# Variants of a minibinder against the peroxide-responsive repressor PerR

The target is the bacterial peroxide-responsive repressor PerR.

Target sequence: MLTTGLLSSIINSNKNNNSYSFNESAAMKYSRQRELVLQAVRENPIHPTADQVYHILKKDNPQISLATVYRNLNLLSQTGQIVKIPLPNQGDRFDGHTVPHYHMLCQQCGQVFDLQLSLLDGLDEQIQASTGFAVTGHQLIVTGYCPHCQQAGADSTAH

Starting binder sequence: SLSLEEQFEALARRERESLKEELGVDYSFEEYMKQEGPEVLDEWKFLLKWKAKKEAKGSSANQ

Structure prediction before any mutation:
């Protein structure tokens, strides 16, 4: 069950709670570890998993934990600084390119590729009109087999 | 309608569940908060305000 005593202690130890005023700044406080995670995703445009980001960062930051990396990936995704690509049964991938675009997943090798397809403008509005759902966005992930895996499969059957 | 404490617990639960499911790491709430420290509290306060701001925008509706 919930441990309300510990959480209450943590919240009440915050200096802003005692002053009855707090900084309403929308800007998130600087974090070196969060900046490292952001740059790792941006500089490695392979749609990395959390584990891949961790191993990239661990080389020069041996004290960083997987939990810290994952927490920051989620925070950055929730605030729109990176994009989380949820892949059922495959694990999440992360994309530093936040301009809307679509992706393709190879079912054999698990790689994620950018899909060169113009955005389906009006899709959200069309779905909202037909269903009454308050649509807030969409993602498109096409599944299939990349050219490399198709060639490997053909080579396997060639004999 | 959720208290600030309840909102923190819900966020922490979601993060711990995701961490367990995605990466196989299973922390109690206390372990997670002790390991990640005061920085995570400030980040969660920011995230709760940010989400509330976005929900208020959605309710006011871009007409």
């Amino acid at each position: 069950m919930l441990t309300t005593g510990l959480l209450s202690s943590i919240i009440n130890s915050n200096k802003n709670n005692n002053s009855y005023s707090f900084n309403e700044s929308a800007a998130m406080k600087y974090s070196r570890q969060r900046e490292l995670v952001l740059q790792a995703v941006r500089e490695n445009p392979i749609h990395p998993t959390a584990d891949q980001v961790y191993h990239i960062l661990k080389k020069d930051n041996p004290q960083i934990s997987l939990a810290t990396v994952y927490r920051n990936l989620n925070l950055l995704s929730q605030t729109g600084q990176i994009v989380k690509i949820p892949l059922p049964n495959q694990g999440d991938r992360f994309d530093g390119h936040t301009v809307p675009h679509y992706h393709m997943l190879c079912q054999q090798c698990g790689q994620v590729f950018d899909l060169q397809l113009s955005l389906l403008d009006g899709l959200d509005e069309q779905i909202q009109a037909s269903t009454g759902f308050a649509v807030t966005g969409h993602q498109l992930i096409v599944t299939g087999y990349c050219p490399h895996c198709q060639q490997a499969g053909a080579d396997s059957t060639a004999h | 309608s959720l208290s600030l404490e309840e909102q923190f617990e819900a966020l922490a639960r979601r993060e711990r569940e995701s961490l367990k499911e995605e990466l196989g790491v299973d922390y109690s709430f206390e372990e997670y908060m002790k390991q990640e420290g005061p920085e995570v509290l400030d980040e969660w306060k920011f995230l709760l305000k940010w989400k509330a701001k976005k929900e208020a925008k959605g309710s006011s509706a871009n007409q």

All structures and outcomes described here come from computation rather than measurement.

## Variant 1: Ser18Phe

Ser18Phe, in the binder's first helix, is expected to weaken binding. Neither the starting design nor this variant can be placed reliably on the target, so contacts cannot explain the difference. The starting design remains the running best.

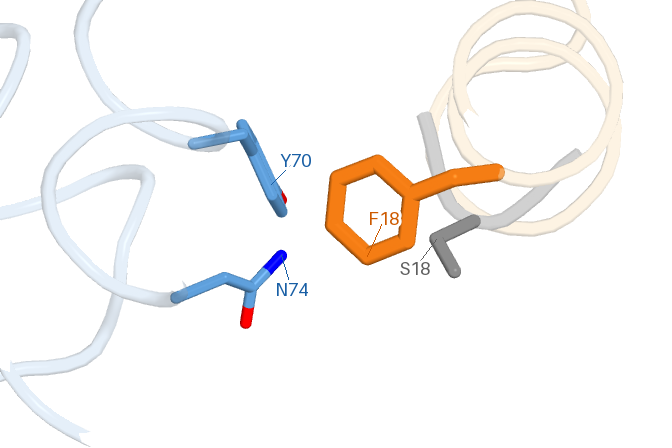
Ser18Phe with target Tyr70 and Asn74, showing the old side chain in gray, the new one in orange and target residues in blue. Here and below, any dashes link polar atoms that lie close in one sampled model; the text counts only contacts that most of the models share.

## Variant 2: Glu5Ala, Glu9Leu and Phe46Tyr

According to the prediction, Glu5Ala, Glu9Leu and Phe46Tyr together make the binder worse at holding the target. The first helix loses two negative charges, and the second gains a hydroxyl group. The binding geometry stays uncertain, and no single mutation can be blamed. None is kept.

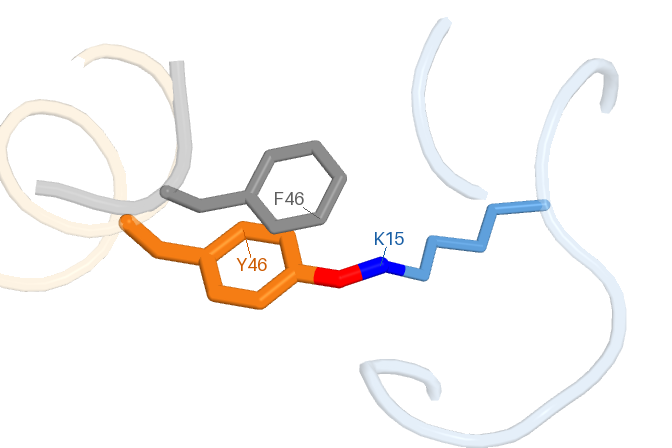
Phe46Tyr with target Lys15, the old binder superimposed on the new pose.

## Variant 3: Phe46Tyr

With Phe46Tyr alone, predicted binding deteriorates relative to the running best. The added hydroxyl is thus unfavorable by itself, though there is no dependable model of the complex to show why. Phe46 stays.

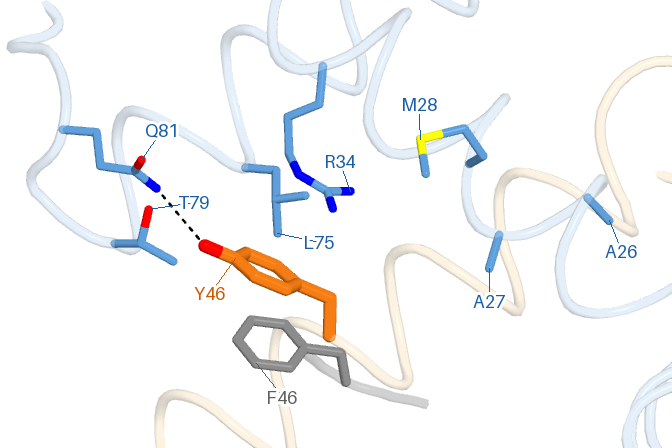
Phe46Tyr with target residues including Met28, Arg34, Leu75 and Thr79.

## Variant 4: Glu22Lys

Glu22Lys, in the first helix, is expected to improve binding. The binder now settles into a defined position, where Lys22 lies against target Tyr70 and forms a salt bridge with target Asp92. Reversing the charge probably turns repulsion into attraction, while the lysine's methylene groups suit the aromatic ring. This variant becomes the running best.

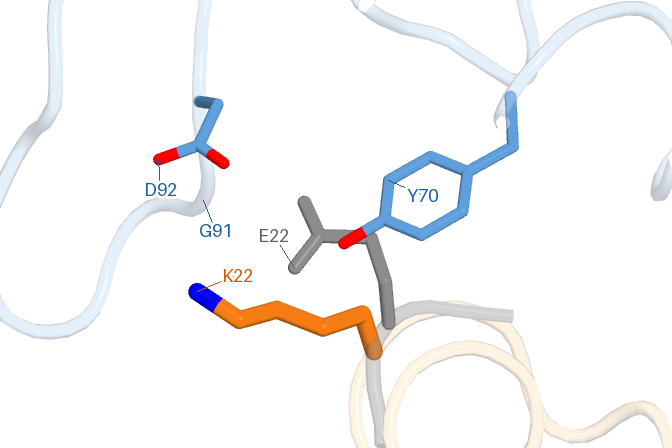
Glu22Lys with target Tyr70, Gly91 and Asp92.

## Variant 5: Ser18Pro

In the prediction, Ser18Pro leaves the binder far worse at holding the target. In the running best, Ser18 makes a hydrogen bond to target Tyr70; with proline, the complex has no clear arrangement. Proline lacks the hydroxyl and also interrupts a helix's backbone hydrogen bonds, and both effects may contribute. Serine is retained.

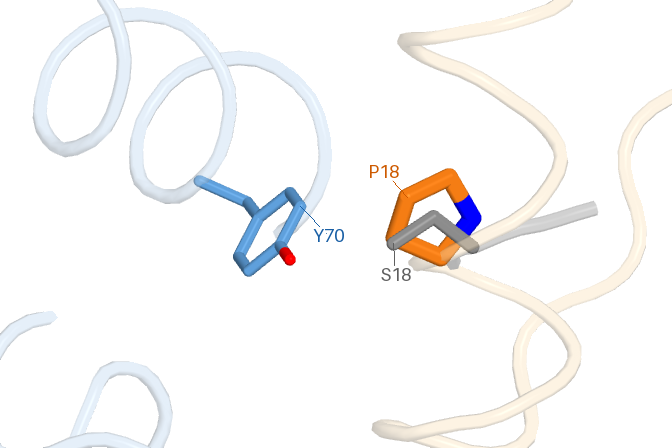
Ser18Pro with target Tyr70.

## Variant 6: Leu19Gly

For Leu19Gly, modelled binding falls far below that of the running best. Leu19 reaches from the first helix to target Ala67 and Tyr70, whereas the glycine variant finds no reliable placement. Glycine removes the nonpolar side chain and probably loosens the helix as well. The mutation is dropped.

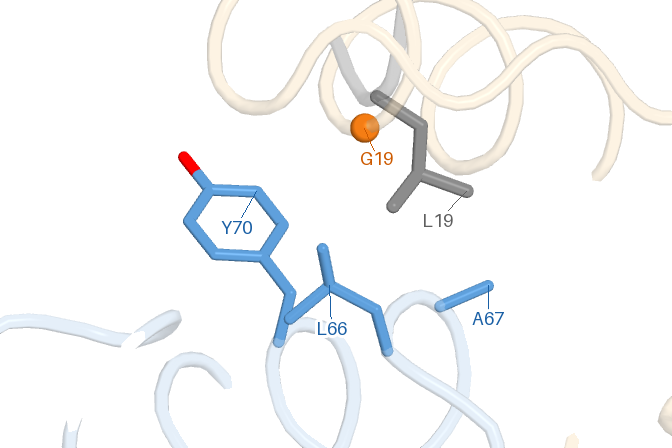
Leu19Gly with target Leu66, Ala67 and Tyr70.

## Variant 7: Glu9Lys

Glu9Lys is expected to weaken binding. Glu9, in the first helix, only grazes target Met1, yet the binder's placement becomes uncertain with lysine. So faint a contact does not account for the loss. The running best is unchanged.

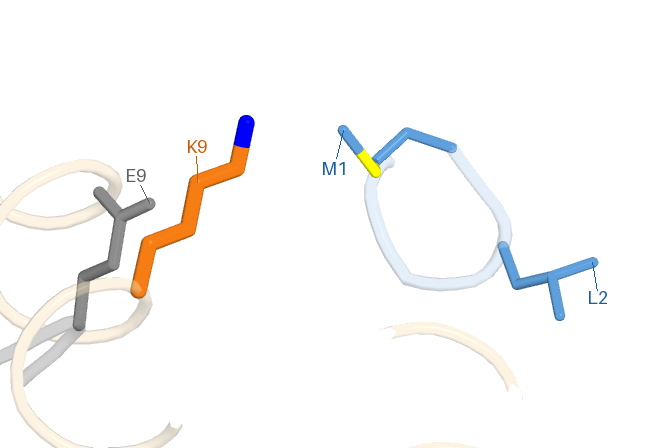
Glu9Lys with target Met1 and Leu2.

## Variant 8: Phe29Tyr

According to the prediction, Phe29Tyr loosens the binder's hold. Phe29, early in the second helix, rests against target Thr3, while tyrosine keeps no consistent contact. A hydrogen bond from binder Lys45 to target Asn14 also disappears. A purely nonpolar ring seems to fit better here, and Phe29 stays.

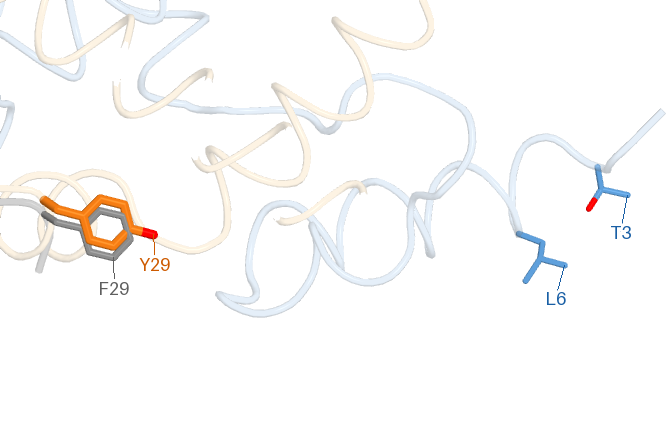
Phe29Tyr with target Thr3 and Leu6.

## Variant 9: Glu15Leu, Ser18Ile and Asp42Leu

With Glu15Leu, Ser18Ile and Asp42Leu, computed binding deteriorates sharply. In the running best, binder Glu15 has no regular partner, but Ser18 hydrogen-bonds to target Tyr70. Asp42, in the second helix, makes a hydrogen bond to target Asn14 and a salt bridge with target Lys29. Hydrocarbon side chains can supply none of these bonds, which may be why the variant lacks a defined binding mode. The individual effects cannot be separated, and all three mutations are discarded.

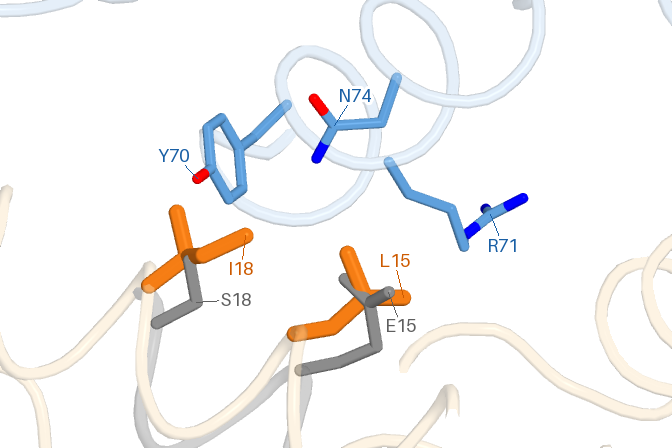
Ser18Ile and Glu15Leu with target Tyr70, Arg71 and Asn74, the variant overlaid on the earlier design's pose.

## Variant 10: Leu41Glu

Leu41Glu is expected to weaken binding. Leu41, in the second helix, nestles against target Ile10, Ile11 and Asn14; with glutamate, the docking is unresolved. A carboxylate beside two isoleucines would probably shed water without gaining a compensating partner. Leucine is retained.

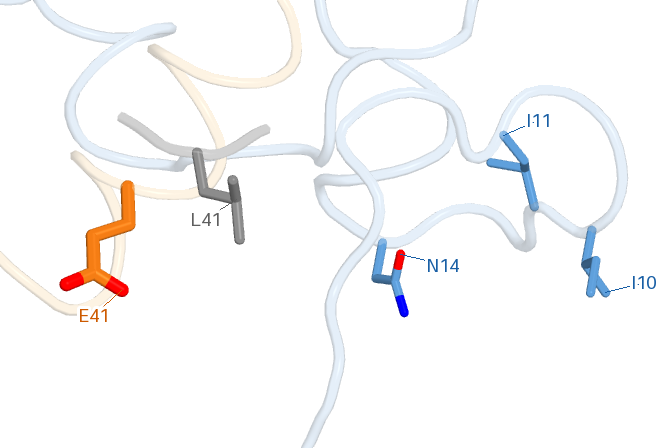
Leu41Glu with target Ile10, Ile11 and Asn14.

## Variant 11: Gly37Gln

The prediction has Gly37Gln making the binder much worse at holding the target. Gly37, in the second helix, just brushes target Ile10, and the glutamine variant cannot be positioned with confidence. Glycine may be valuable for its small size, which lets neighboring helices approach closely. It stays in place.

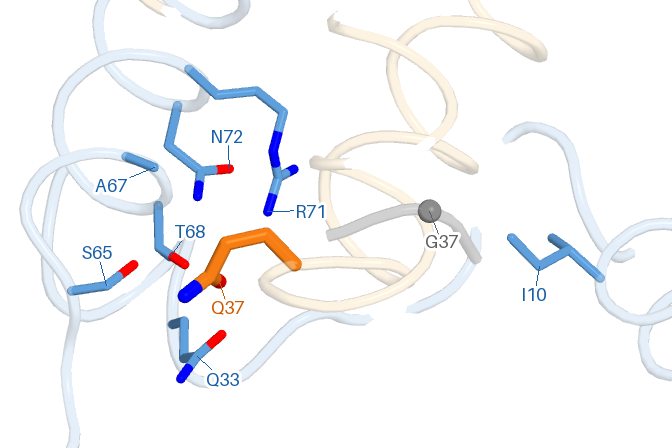
Gly37Gln overlaid on the earlier design's pose, with target residues including Ile10, Thr68 and Arg71.

## Variant 12: Gly37Ile, Glu43Tyr and Trp50Ile

For Gly37Ile, Glu43Tyr and Trp50Ile, all in the second helix, predicted binding drops steeply. In the running best, binder Glu43 forms salt bridges with target Arg34 and Arg71 and touches target Leu75, while binder Trp50 leans on target Thr79. The variant has no dependable placement. Lost charge pairing, a smaller side chain at position 50 and crowding near target Ile10 are all plausible causes. None of the mutations is carried forward.

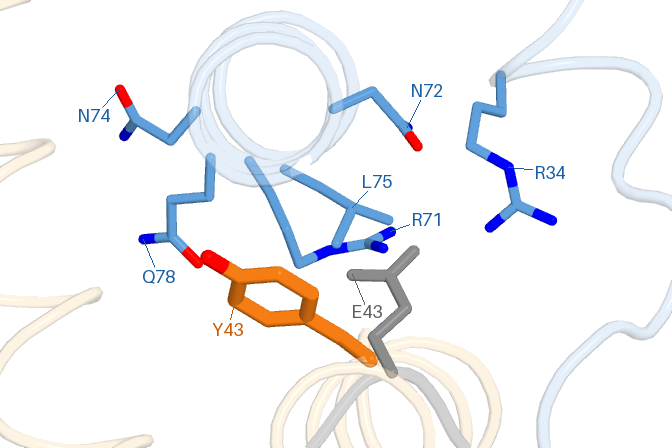
Glu43Tyr overlaid on the earlier design's pose, with target residues including Arg34, Arg71 and Leu75.

## Variant 13: Glu9Ile

Glu9Ile is expected to improve binding greatly. The local change is small: glutamate skims target Met1, and isoleucine skims target Leu6. However, the binder as a whole shifts. Its Pro38 now meets target Asn14, and its Glu39 lies against target Tyr30 and hydrogen-bonds to target Thr68. In exchange, binder Tyr27, Phe29 and Gln35 give up contacts with target Ala67, Thr3 and Ser65, respectively.

The gain may come from this reseating, together with a nonpolar side chain near the target's hydrophobic N-terminal segment. That reading fits the poor result with lysine. Leucine at this position appears only alongside other mutations, including the unfavorable Phe46Tyr, so it offers no clean comparison. The running best now carries Glu22Lys and Glu9Ile.

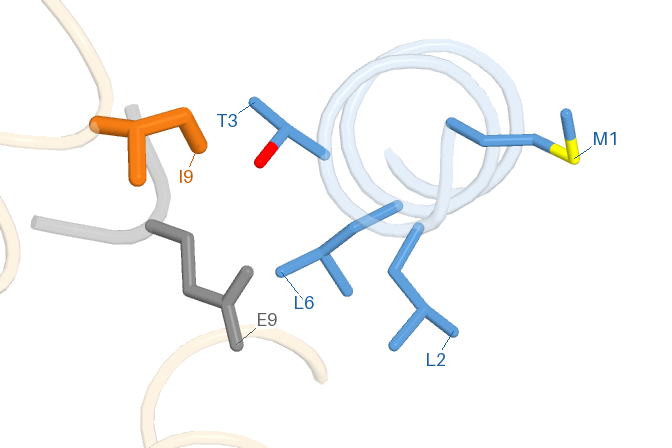
Glu9Ile with target Met1, Leu2, Thr3 and Leu6.

## Variant 14: Leu19Lys

According to the prediction, Leu19Lys gives the binder a far poorer hold. Leu19 still covers target Ala67 and Tyr70 in the running best, but with lysine the complex is ill defined. Together with the glycine result, this suggests that the site needs both bulk and nonpolar character. Leucine stays.

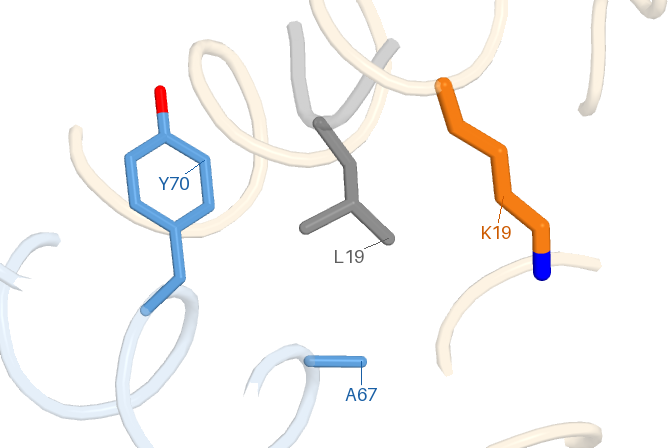
Leu19Lys with target Ala67 and Tyr70, the variant superimposed on the earlier design's pose.

## Variant 15: Met33Gln

With Met33Gln, modelled binding deteriorates greatly. Met33, in the second helix, fits against target Leu6 and Ile10, whereas the variant has no settled position. Glutamine is similar in length, so the likely problem is its polar amide facing two hydrocarbon side chains. The mutation is not kept.

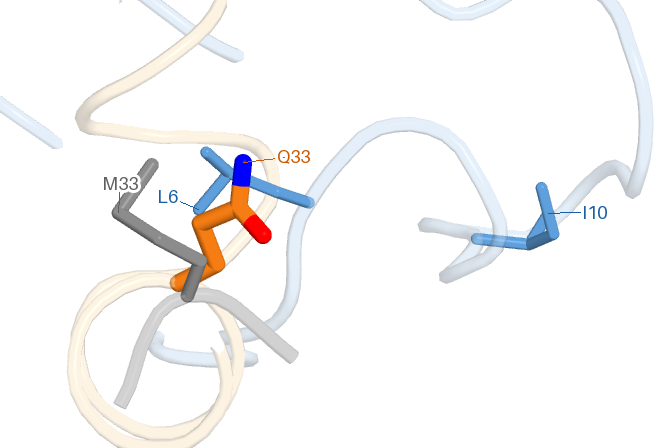
Met33Gln with target Leu6 and Ile10.

## Variant 16: Leu23Met

Leu23Met, late in the first helix, is expected to leave binding about as it is. Methionine preserves leucine's contacts with target Ala50, Leu66 and Tyr70 and also reaches target Asp51. Binder Glu15 gains a salt bridge with target Arg71, while binder Pro38 and Val40 part from target Asn14 and Arg71, respectively. These changes appear to balance, and the running best keeps Leu23.

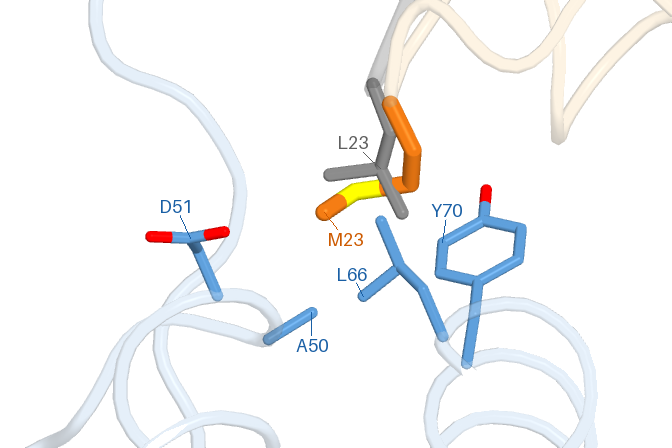
Leu23Met with target Ala50, Asp51, Leu66 and Tyr70.

## Variant 17: Leu4Phe, Glu39Met and Lys45Met

In the prediction, Leu4Phe, Glu39Met and Lys45Met together make the binder better at holding the target. Binder positions 4 and 45, in the first and second helices, have no persistent target contact before or after. Met39 lies against target Tyr30 and Thr68 as Glu39 does, but forfeits the hydrogen bond to Thr68 and a salt bridge with target Arg71.

Elsewhere, binder Glu5, Phe8 and Ile9 gain contacts with target Ile11, Ile10 and Leu7, respectively, while binder Pro38 leaves target Asn14. Closer nonpolar packing along the first helix may outweigh the lost polar bonds, although no one mutation can be credited. All three join the running best.

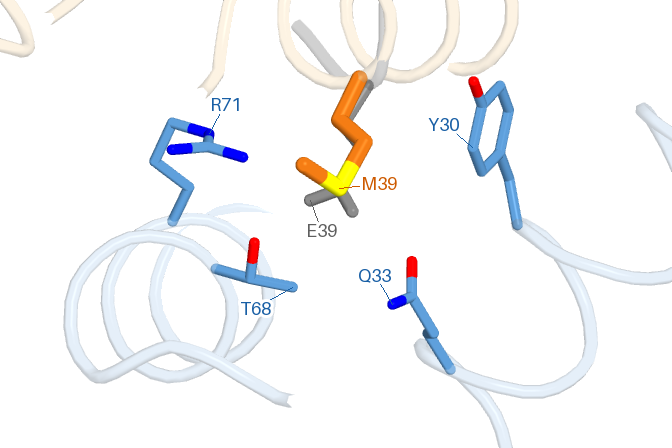
Glu39Met with target Tyr30, Gln33, Thr68 and Arg71.

## Variant 18: Val40Ile

With Val40Ile, predicted binding persists essentially unchanged. Either side chain extends from the second helix to target Arg71. Binder Ile9 picks up a contact with target Leu2, apparently to little effect. The running best keeps Val40.

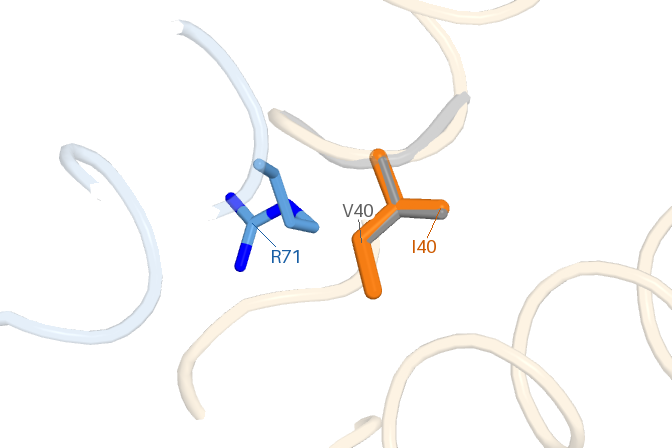
Val40Ile with target Arg71.

## The overall best design

Variant 17 is the overall best, combining Leu4Phe, Glu9Ile, Glu22Lys, Glu39Met and Lys45Met. It is predicted to bind far better than the starting design, and its interface is modelled with confidence.

Final binder sequence: SLSFEEQFIALARRERESLKEKLGVDYSFEEYMKQEGPMVLDEWMFLLKWKAKKEAKGSSANQ

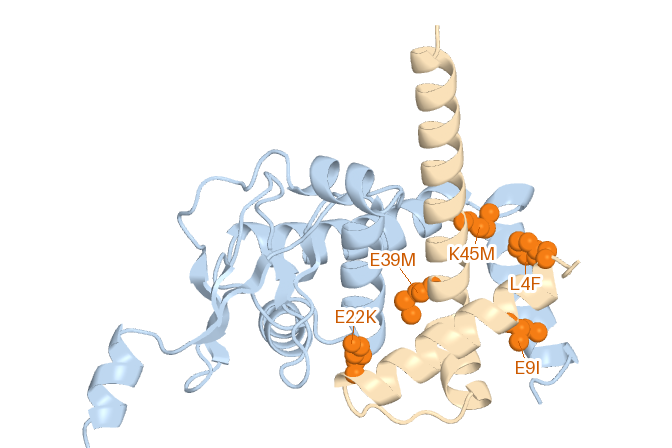
The whole final complex, with the target in pale blue, the binder in pale orange and side chains that differ from the start as orange spheres.

## What PerR wants from a binder

Around target Tyr70, the predictions favor a small hydrogen-bonding serine at binder position 18, leucine at 19 and leucine or methionine at 23. Lysine at 22 completes this group by pairing with target Asp92.

Along the target's hydrophobic stretch from Leu2 to Ile11, they favor nonpolar binder residues: Phe8, Ile9, Phe29, Met33 and Leu41, with glycine at 37.

Near target Arg34 and Arg71, the best model uses acidic side chains at binder positions 36, 42 and 43. Beside these, binder Met39 covers target Tyr30, binder Phe46 and Leu47 meet target Leu75, and binder Trp50 meets target Thr79. Of this group, only position 46 is tested alone.

The predictions disfavor charge at binder positions 9, 19 and 41, glutamate at 22, a polar amide at 33 and tyrosine at 29 or 46. They also argue against proline or bulky residues at 18, glycine at 19 and a large side chain at 37.